Biochemist: The target is a bacterial HicB family protein: MATPEQTQAARYRYSVRWSPADGEFVASVAQFPSLSWLDSDRFRARAGIRRLVSAVLLDLAESGEPVPRL

The starting binder is a nanobody: AVQLQASGGGFVQPGGSLRLSCAASGFTSSVRAMGWFRQAPGKEREFVSAIFLRSGSTYYADSVKGRFTISRDNSKNTVYLQMNSLRAEDTATYYCAAAGLVLTRSSEEDNYWGQGTQVTVSS

The predicted pose of the binder on its target:
């Protein structure tokens, strides 16, 4: 069963782009502009940023801090 | 000032294990995450793993997932990286890092950094 953080993470806006400078795909999320995840495989980059956001949301909840709006 | 002291590097055969430690001093409650990066000669530094000190939430690079485990002690001043099933490609200088927000490649200039500890995996 998905946690509340995993459910919330799925609602944000994600994108993946090729970075010629890095030679890898760069996954990002609109609501967390400072977060990115690099991987040579497009699908792994997307999965990585989703897992990172889930970990961040759990940490924000533990601290009692607000999460970004959708 | 935040100081990070990494230890536990060494030489190991493929398939072997090592445990890295990173002890932090001088940091405030504003440090949120600690973790590890690594850099092999001629390559860019890459993220390995991180843990959020309060929640214990963890995340890993795909290349190490399932083989490496990051953990923290009860004081939350020390993190460990248990490295199992080591491969030649894991050979690198391993750097401990700490951040006020999150550890990723895109946040590197905002991180606190320790000196590296060498890990060499070779027969």
């Amino acid at each position: 069963m998905a946690t509340p953080e995993q459910t919330q993470a799925a609602r944000y806006r994600y994108s993946v782009r090729w970075s010629p400078a890095d030679g890898e795909f760069v996954a990002s999320v609109a609501q967390f502009p400072s977060l990115s995840w690099l991987d040579s495989d497009r699908f792994r980059a997307r999965a990585g940023i989703r897992r990172l956001v889930s970990a961040v949301l759990l940490d924000l909840a533990e601290s009692g801090e607000p999460v970004p709006r959708l | 000032a935040v100081q990070l002291q990494a230890s536990g590097g060494g030489f190991v055969q493929p398939g072997g294990s090592l445990r890295l430690s990173c002890a932090a001093s001088g940091f405030t409650s504003s440090v949120r995450a600690m973790g590890w990066f690594r850099q092999a000669p001629g390559k860019e530094r890459e993220f390995v793993s991180a843990i959020f000190l309060r929640s214990g939430s963890t995340y890993y690079a795909d290349s190490v997932k399932g083989r490496f485990t990051i953990s923290r002690d009860n004081s939350k001043n020390t993190v460990y990286l248990q490295m199992n099933s080591l491969r030649a490609e894991d050979t690198a200088t391993y750097y401990c890092a700490a951040a006020g927000l999150v550890l990723t490649r895109s946040s590197e200039e905002d991180n606190y950094w320790g000196q590296g500890t060498q890990v060499t995996v070779s027969s």

Where is the site?

Structural biologist: It spans the target's helix from L52 to S63, strand residues E24 and W37 to D39, and nearby loops. Numbering is sequential along each chain, with no antibody scheme. All structures and binding effects here are computed predictions, not laboratory measurements.

Biochemist: What comes of changing the nanobody's S to I at position 57 in CDR2 and S to Y at position 106 in CDR3?

Structural biologist: The pair is predicted to improve binding and is kept. The starting nanobody has no reliable placement; now I57 rests against target A55 and L58, while Y106 hydrogen-bonds to target D22 and contacts V26, S36 and L38.

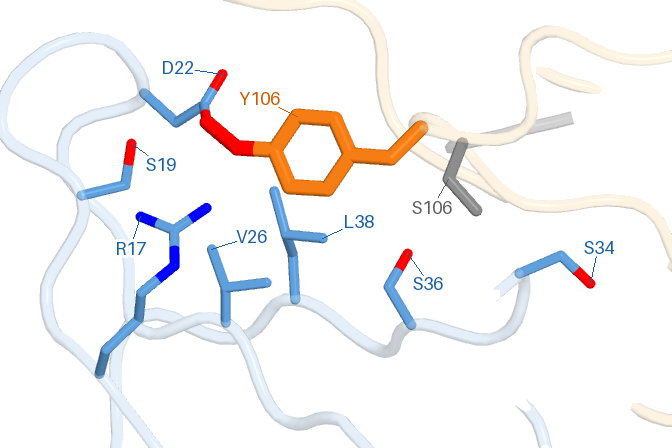
S to Y at position 106 is shown near target D22 and L38, with the old side chain gray, the new orange and target residues blue. Only one of the repeated predictions is pictured each time, with dashes for its possible hydrogen bonds; the text follows the consensus of the predictions, so the two can differ.

Biochemist: And S to K at position 55, I to Y at 57, Y to I at 59 and L to N at 101?

Structural biologist: The modelled interaction gets weaker, and the placement becomes uncertain. Losing S55's hydrogen bond to target D59, or Y59's packing against target W37 and L52, could contribute.

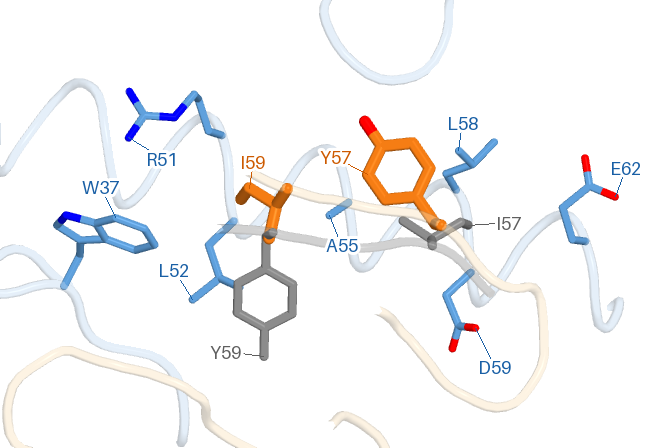
I to Y at position 57 and Y to I at 59 appear near target W37 and A55.

Biochemist: What about I to S at position 57, T to S at 104, Y to S at 106 and E to G at 108?

Structural biologist: This candidate is expected to be a much weaker binder, without a dependable pose. It reverses both earlier changes, so their lost packing may be responsible.

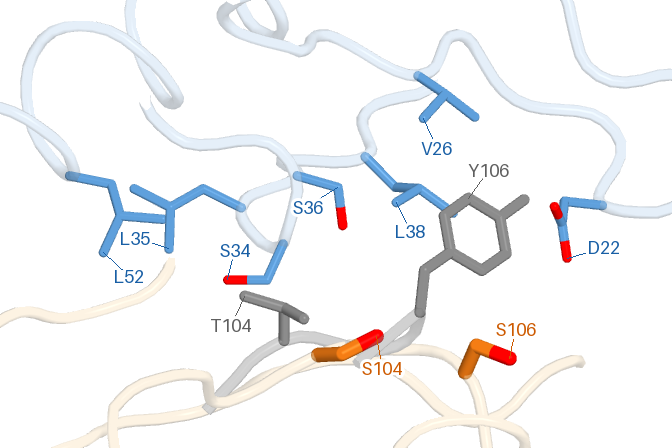
Y to S at position 106 and T to S at 104 are overlaid on the earlier pose near target D22 and L35.

Biochemist: Take Y to S at position 106 with S to R at 107.

Structural biologist: The calculation favors it, making it the best design so far. S106 hydrogen-bonds to target S36 and R107 grazes target S34. Positive charge may suit this acidic site, though neither change is isolated.

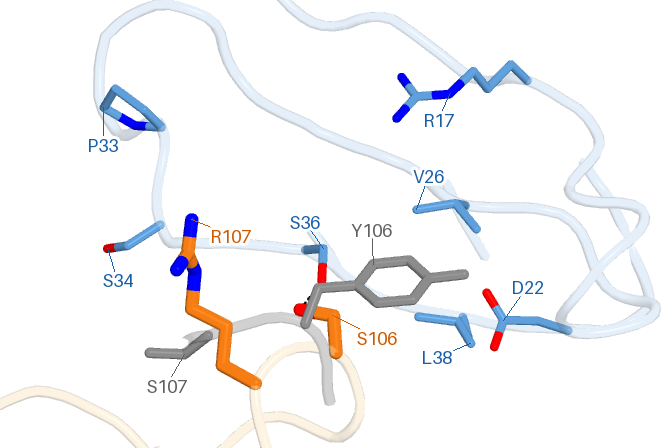
Y to S at position 106 and S to R at 107 appear beside target S34 and S36.

Biochemist: How about R to F at position 32, F to H at 52, R to N at 54 and S to T at 55?

Structural biologist: They are expected to reduce affinity sharply, and no convincing pose emerges. They remove the salt bridges from R32, in CDR1, to target D59 and E65, and replace F52, which lay against the target helix.

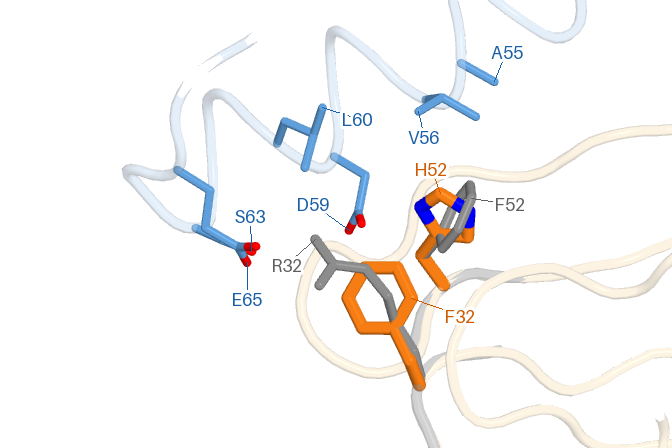
R to F at position 32 and F to H at 52 are overlaid on the earlier pose near target D59 and E65.

Biochemist: And R to Y at position 32 with V to I at 102?

Structural biologist: The calculation strongly disfavors them and cannot settle the pose. V102 contacted target L35, but isoleucine is similar, so R32's lost charge seems the likelier cause.

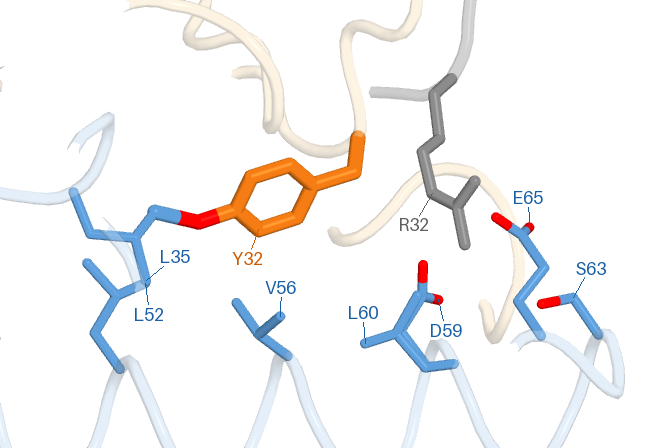
R to Y at position 32 appears near target D59 and E65.

Biochemist: What of A to V at position 33, F to Y at 52, V to G at 102 and T to S at 104?

Structural biologist: The modelled interaction gets stronger, and all four carry forward. Y52 meets target A55 and D59, S104 hydrogen-bonds to target S36's backbone, and V33 makes no consistent contact. G102 gives up packing but may let CDR3 settle, as L101 now reaches target F32. Some CDR2 packing is lost.

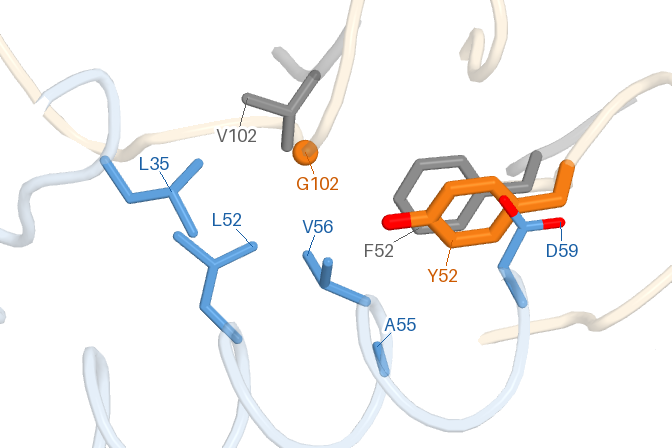
F to Y at position 52 and V to G at 102 appear near target L35 and A55.

Biochemist: Consider R to W at position 32 and Y to F at 52.

Structural biologist: That is predicted to impair binding severely, leaving no trustworthy placement. Earlier designs accommodate F52, which points toward tryptophan's inability to form R32's salt bridges.

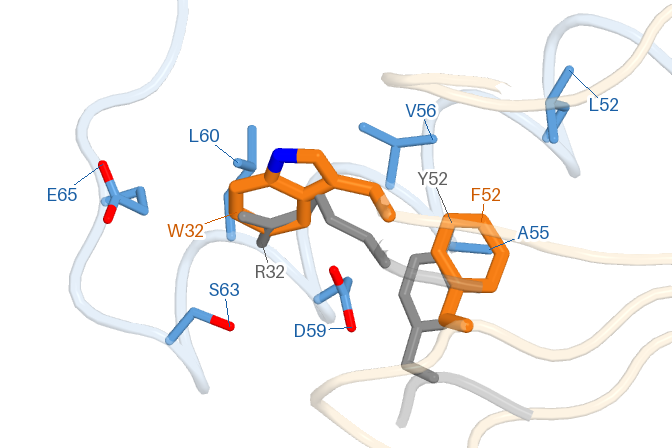
R to W at position 32 and Y to F at 52 appear near target D59 and E65.

Biochemist: And G to P at position 102 with S to I at 104?

Structural biologist: A far weaker binder is expected, with its pose unresolved. Proline may constrain CDR3, and isoleucine lacks the hydroxyl that bonded to target S36.

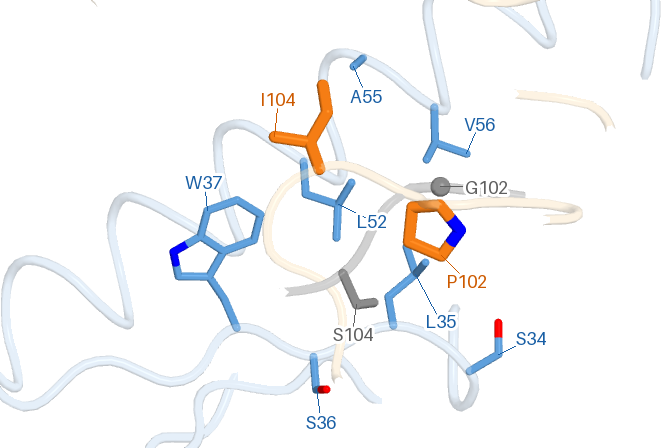
G to P at position 102 and S to I at 104 are overlaid on the earlier pose near target L35 and S36.

Biochemist: What about S to A at position 55, L to I at 103, S to F at 104 and S to G at 106?

Structural biologist: The modelled interaction gets much weaker. F104 lies against target W37 and L52, but that apparently cannot repay the hydrogen bonds lost to target D59, S36 and S40.

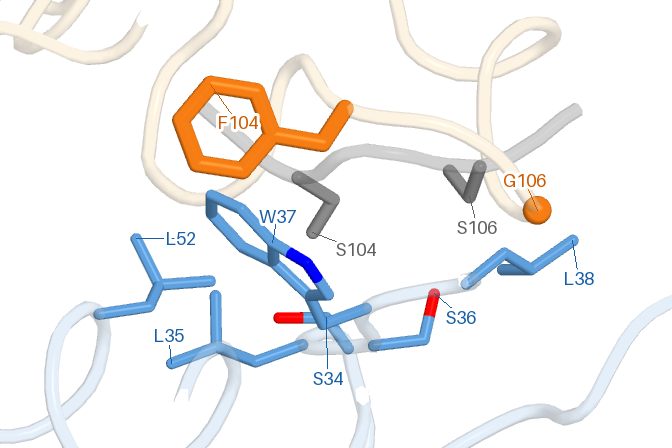
S to F at position 104 and S to G at 106 appear near target S36 and W37.

Biochemist: How do Y to V at position 59 and S to R at 106 fare?

Structural biologist: Predicted binding is essentially unchanged, so neither is kept. V59 only brushes target A55, where tyrosine packed, while R106 gains contact with target L38, perhaps compensating.

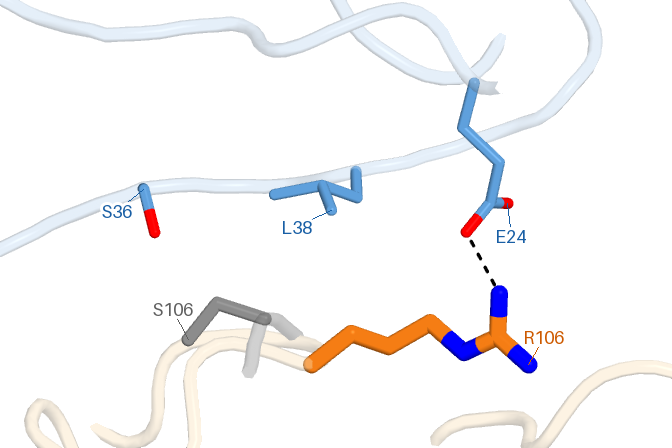
S to R at position 106 appears near target E24 and L38.

Biochemist: Take R to Y at position 32, Y to F at 52, S to G at 55 and S to R at 104.

Structural biologist: These are expected to reduce affinity greatly. The pose shifts, with Y32 against target F32, L35 and V56, and R104 bridging to target E24. Those contacts seem a poor trade for R32's salt bridges and S104's hydrogen bond.

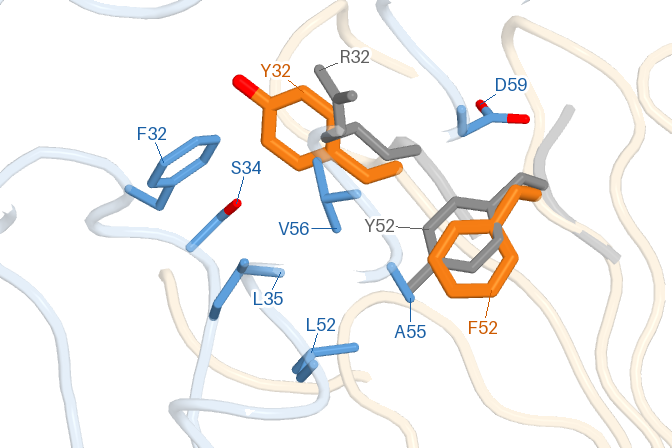
R to Y at position 32 and Y to F at 52 appear near target L35 and V56, with the old binder overlaid on the new pose.

Biochemist: And E to G at position 108 alone?

Structural biologist: It is expected to enhance affinity and joins the best design so far. Neither residue consistently touches the target, so contacts don't explain it. Less negative charge or a freer CDR3 might.

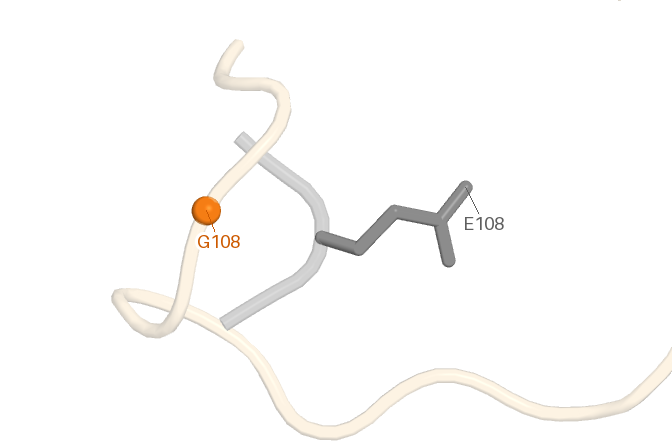
E to G at position 108 is shown with no target residue close enough to draw.

Biochemist: What does R to L at position 32 do?

Structural biologist: It is predicted to impair binding badly, and the pose becomes unreliable. This isolates R32, whose pairing with target D59 and E65 a hydrophobic side chain cannot reproduce.

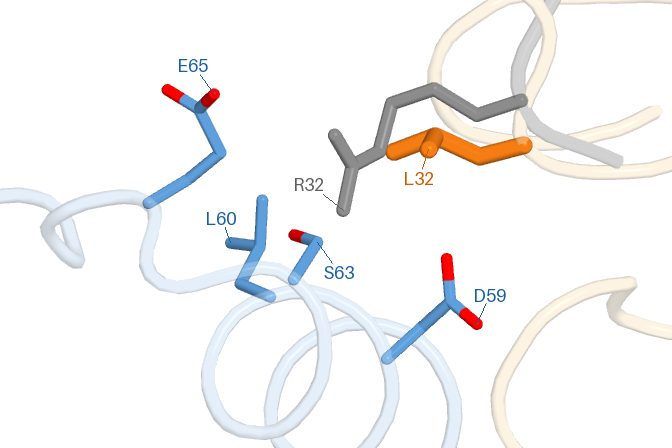
R to L at position 32 appears near target D59 and E65.

Biochemist: And I to S at position 57?

Structural biologist: Expected affinity stays about level, and I57 remains. Serine trades packing against target L58 and E62 for a hydrogen bond to E62, apparently an even exchange.

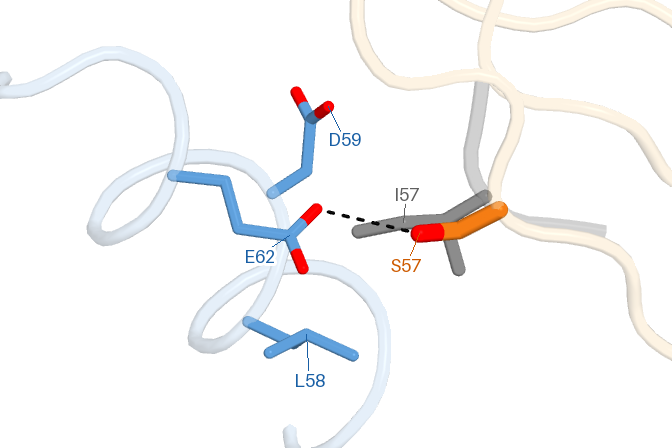
I to S at position 57 appears beside target L58 and E62.

Biochemist: Consider Y to F at position 59 with G to R at 102.

Structural biologist: This candidate is heavily disfavored by the calculation and has no clear placement. Phenylalanine retains the ring that met target A55, so I suspect arginine fits poorly beside the target's hydrophobic L35, L52 and V56.

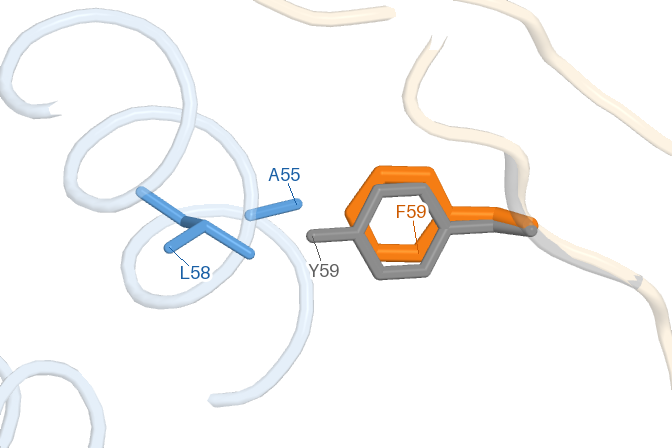
Y to F at position 59 is overlaid on the earlier pose near target A55 and L58.

Biochemist: What about Y to F at position 52, I to S at 57, G to V at 102 and S to T at 104?

Structural biologist: The modelled interaction weakens greatly, with no assured pose. Since S57 alone is tolerated, the reversions at 52, 102 and 104 probably disturb the fit against the target's helix and S36.

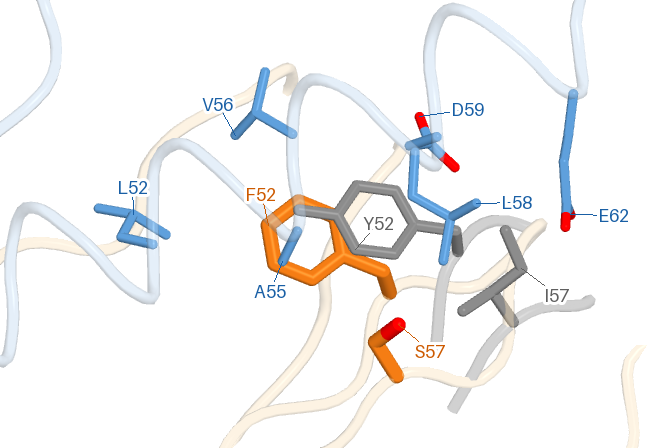
Y to F at position 52 and I to S at 57 appear near target A55 and L58.

Biochemist: And G to V at position 102, S to T at 104, R to S at 107 and G to E at 108?

Structural biologist: This is expected to be a much weaker binder. V102 gains packing against target L35 and L52, but hydrogen bonds to the backbone of target D22 and S36 disappear, as does L101's packing. CDR3 seems to work as a unit.

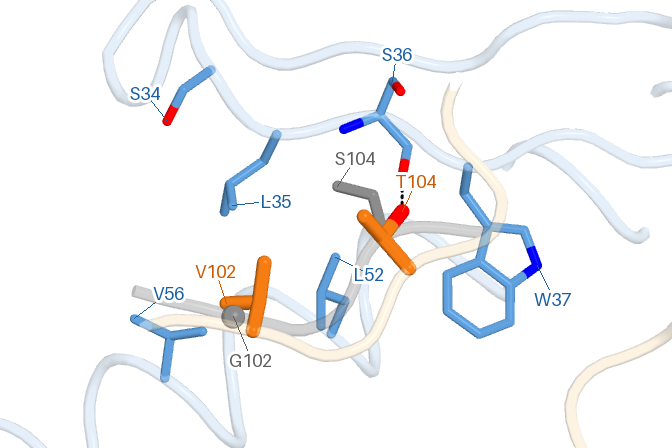
G to V at position 102 and S to T at 104 appear near target L35 and S36.

Biochemist: How about R to Y at position 32 alone?

Structural biologist: Predicted affinity falls steeply, and the placement is doubtful. Tyrosine's hydroxyl is apparently no substitute for a positive charge facing target D59 and E65.

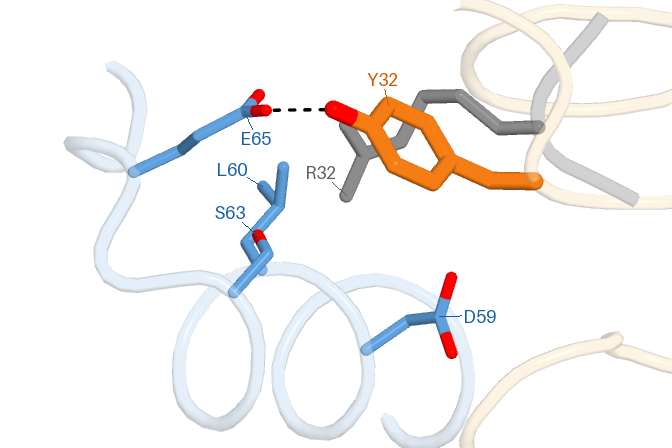
R to Y at position 32 is shown beside target D59, S63 and E65.

Biochemist: Which design is best overall?

Structural biologist: The one made by changing only E to G at position 108 in its predecessor: AVQLQASGGGFVQPGGSLRLSCAASGFTSSVRVMGWFRQAPGKEREFVSAIYLRSGITYYADSVKGRFTISRDNSKNTVYLQMNSLRAEDTATYYCAAAGLGLSRSRGEDNYWGQGTQVTVSS

It differs from the start by V33, Y52, I57, G102, S104, R107 and G108. It is expected to be a far stronger binder, though confidence in its interface is moderate.

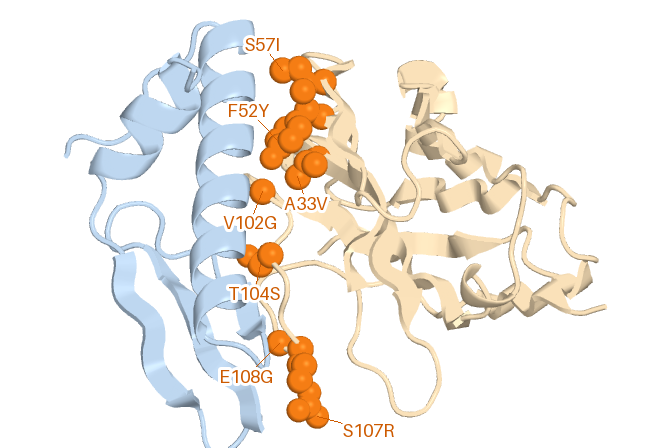
The final complex shows the target pale blue, the binder pale orange and side chains differing from the start as orange spheres.

Biochemist: So what does this target want from a binder?

Structural biologist: The predictions favor positive charge facing its acids, above all binder R32 against target D59 and E65. Binder R105, never varied, pairs with target E24 and bonds to the backbone of S36 and L38. Binder Y52 and S55 meet the target helix with a ring and a hydroxyl, while position 57 accepts isoleucine or serine. Binder F47 covers target W37, and L101 covers target F32 and V56.

In CDR3, the predictions favor small G102 and S104 with R107 and G108, although only G108 is assessed alone. They argue against leucine or aromatics at 32, glutamate at 108 and, judging from combined changes, larger residues at 102 and 104.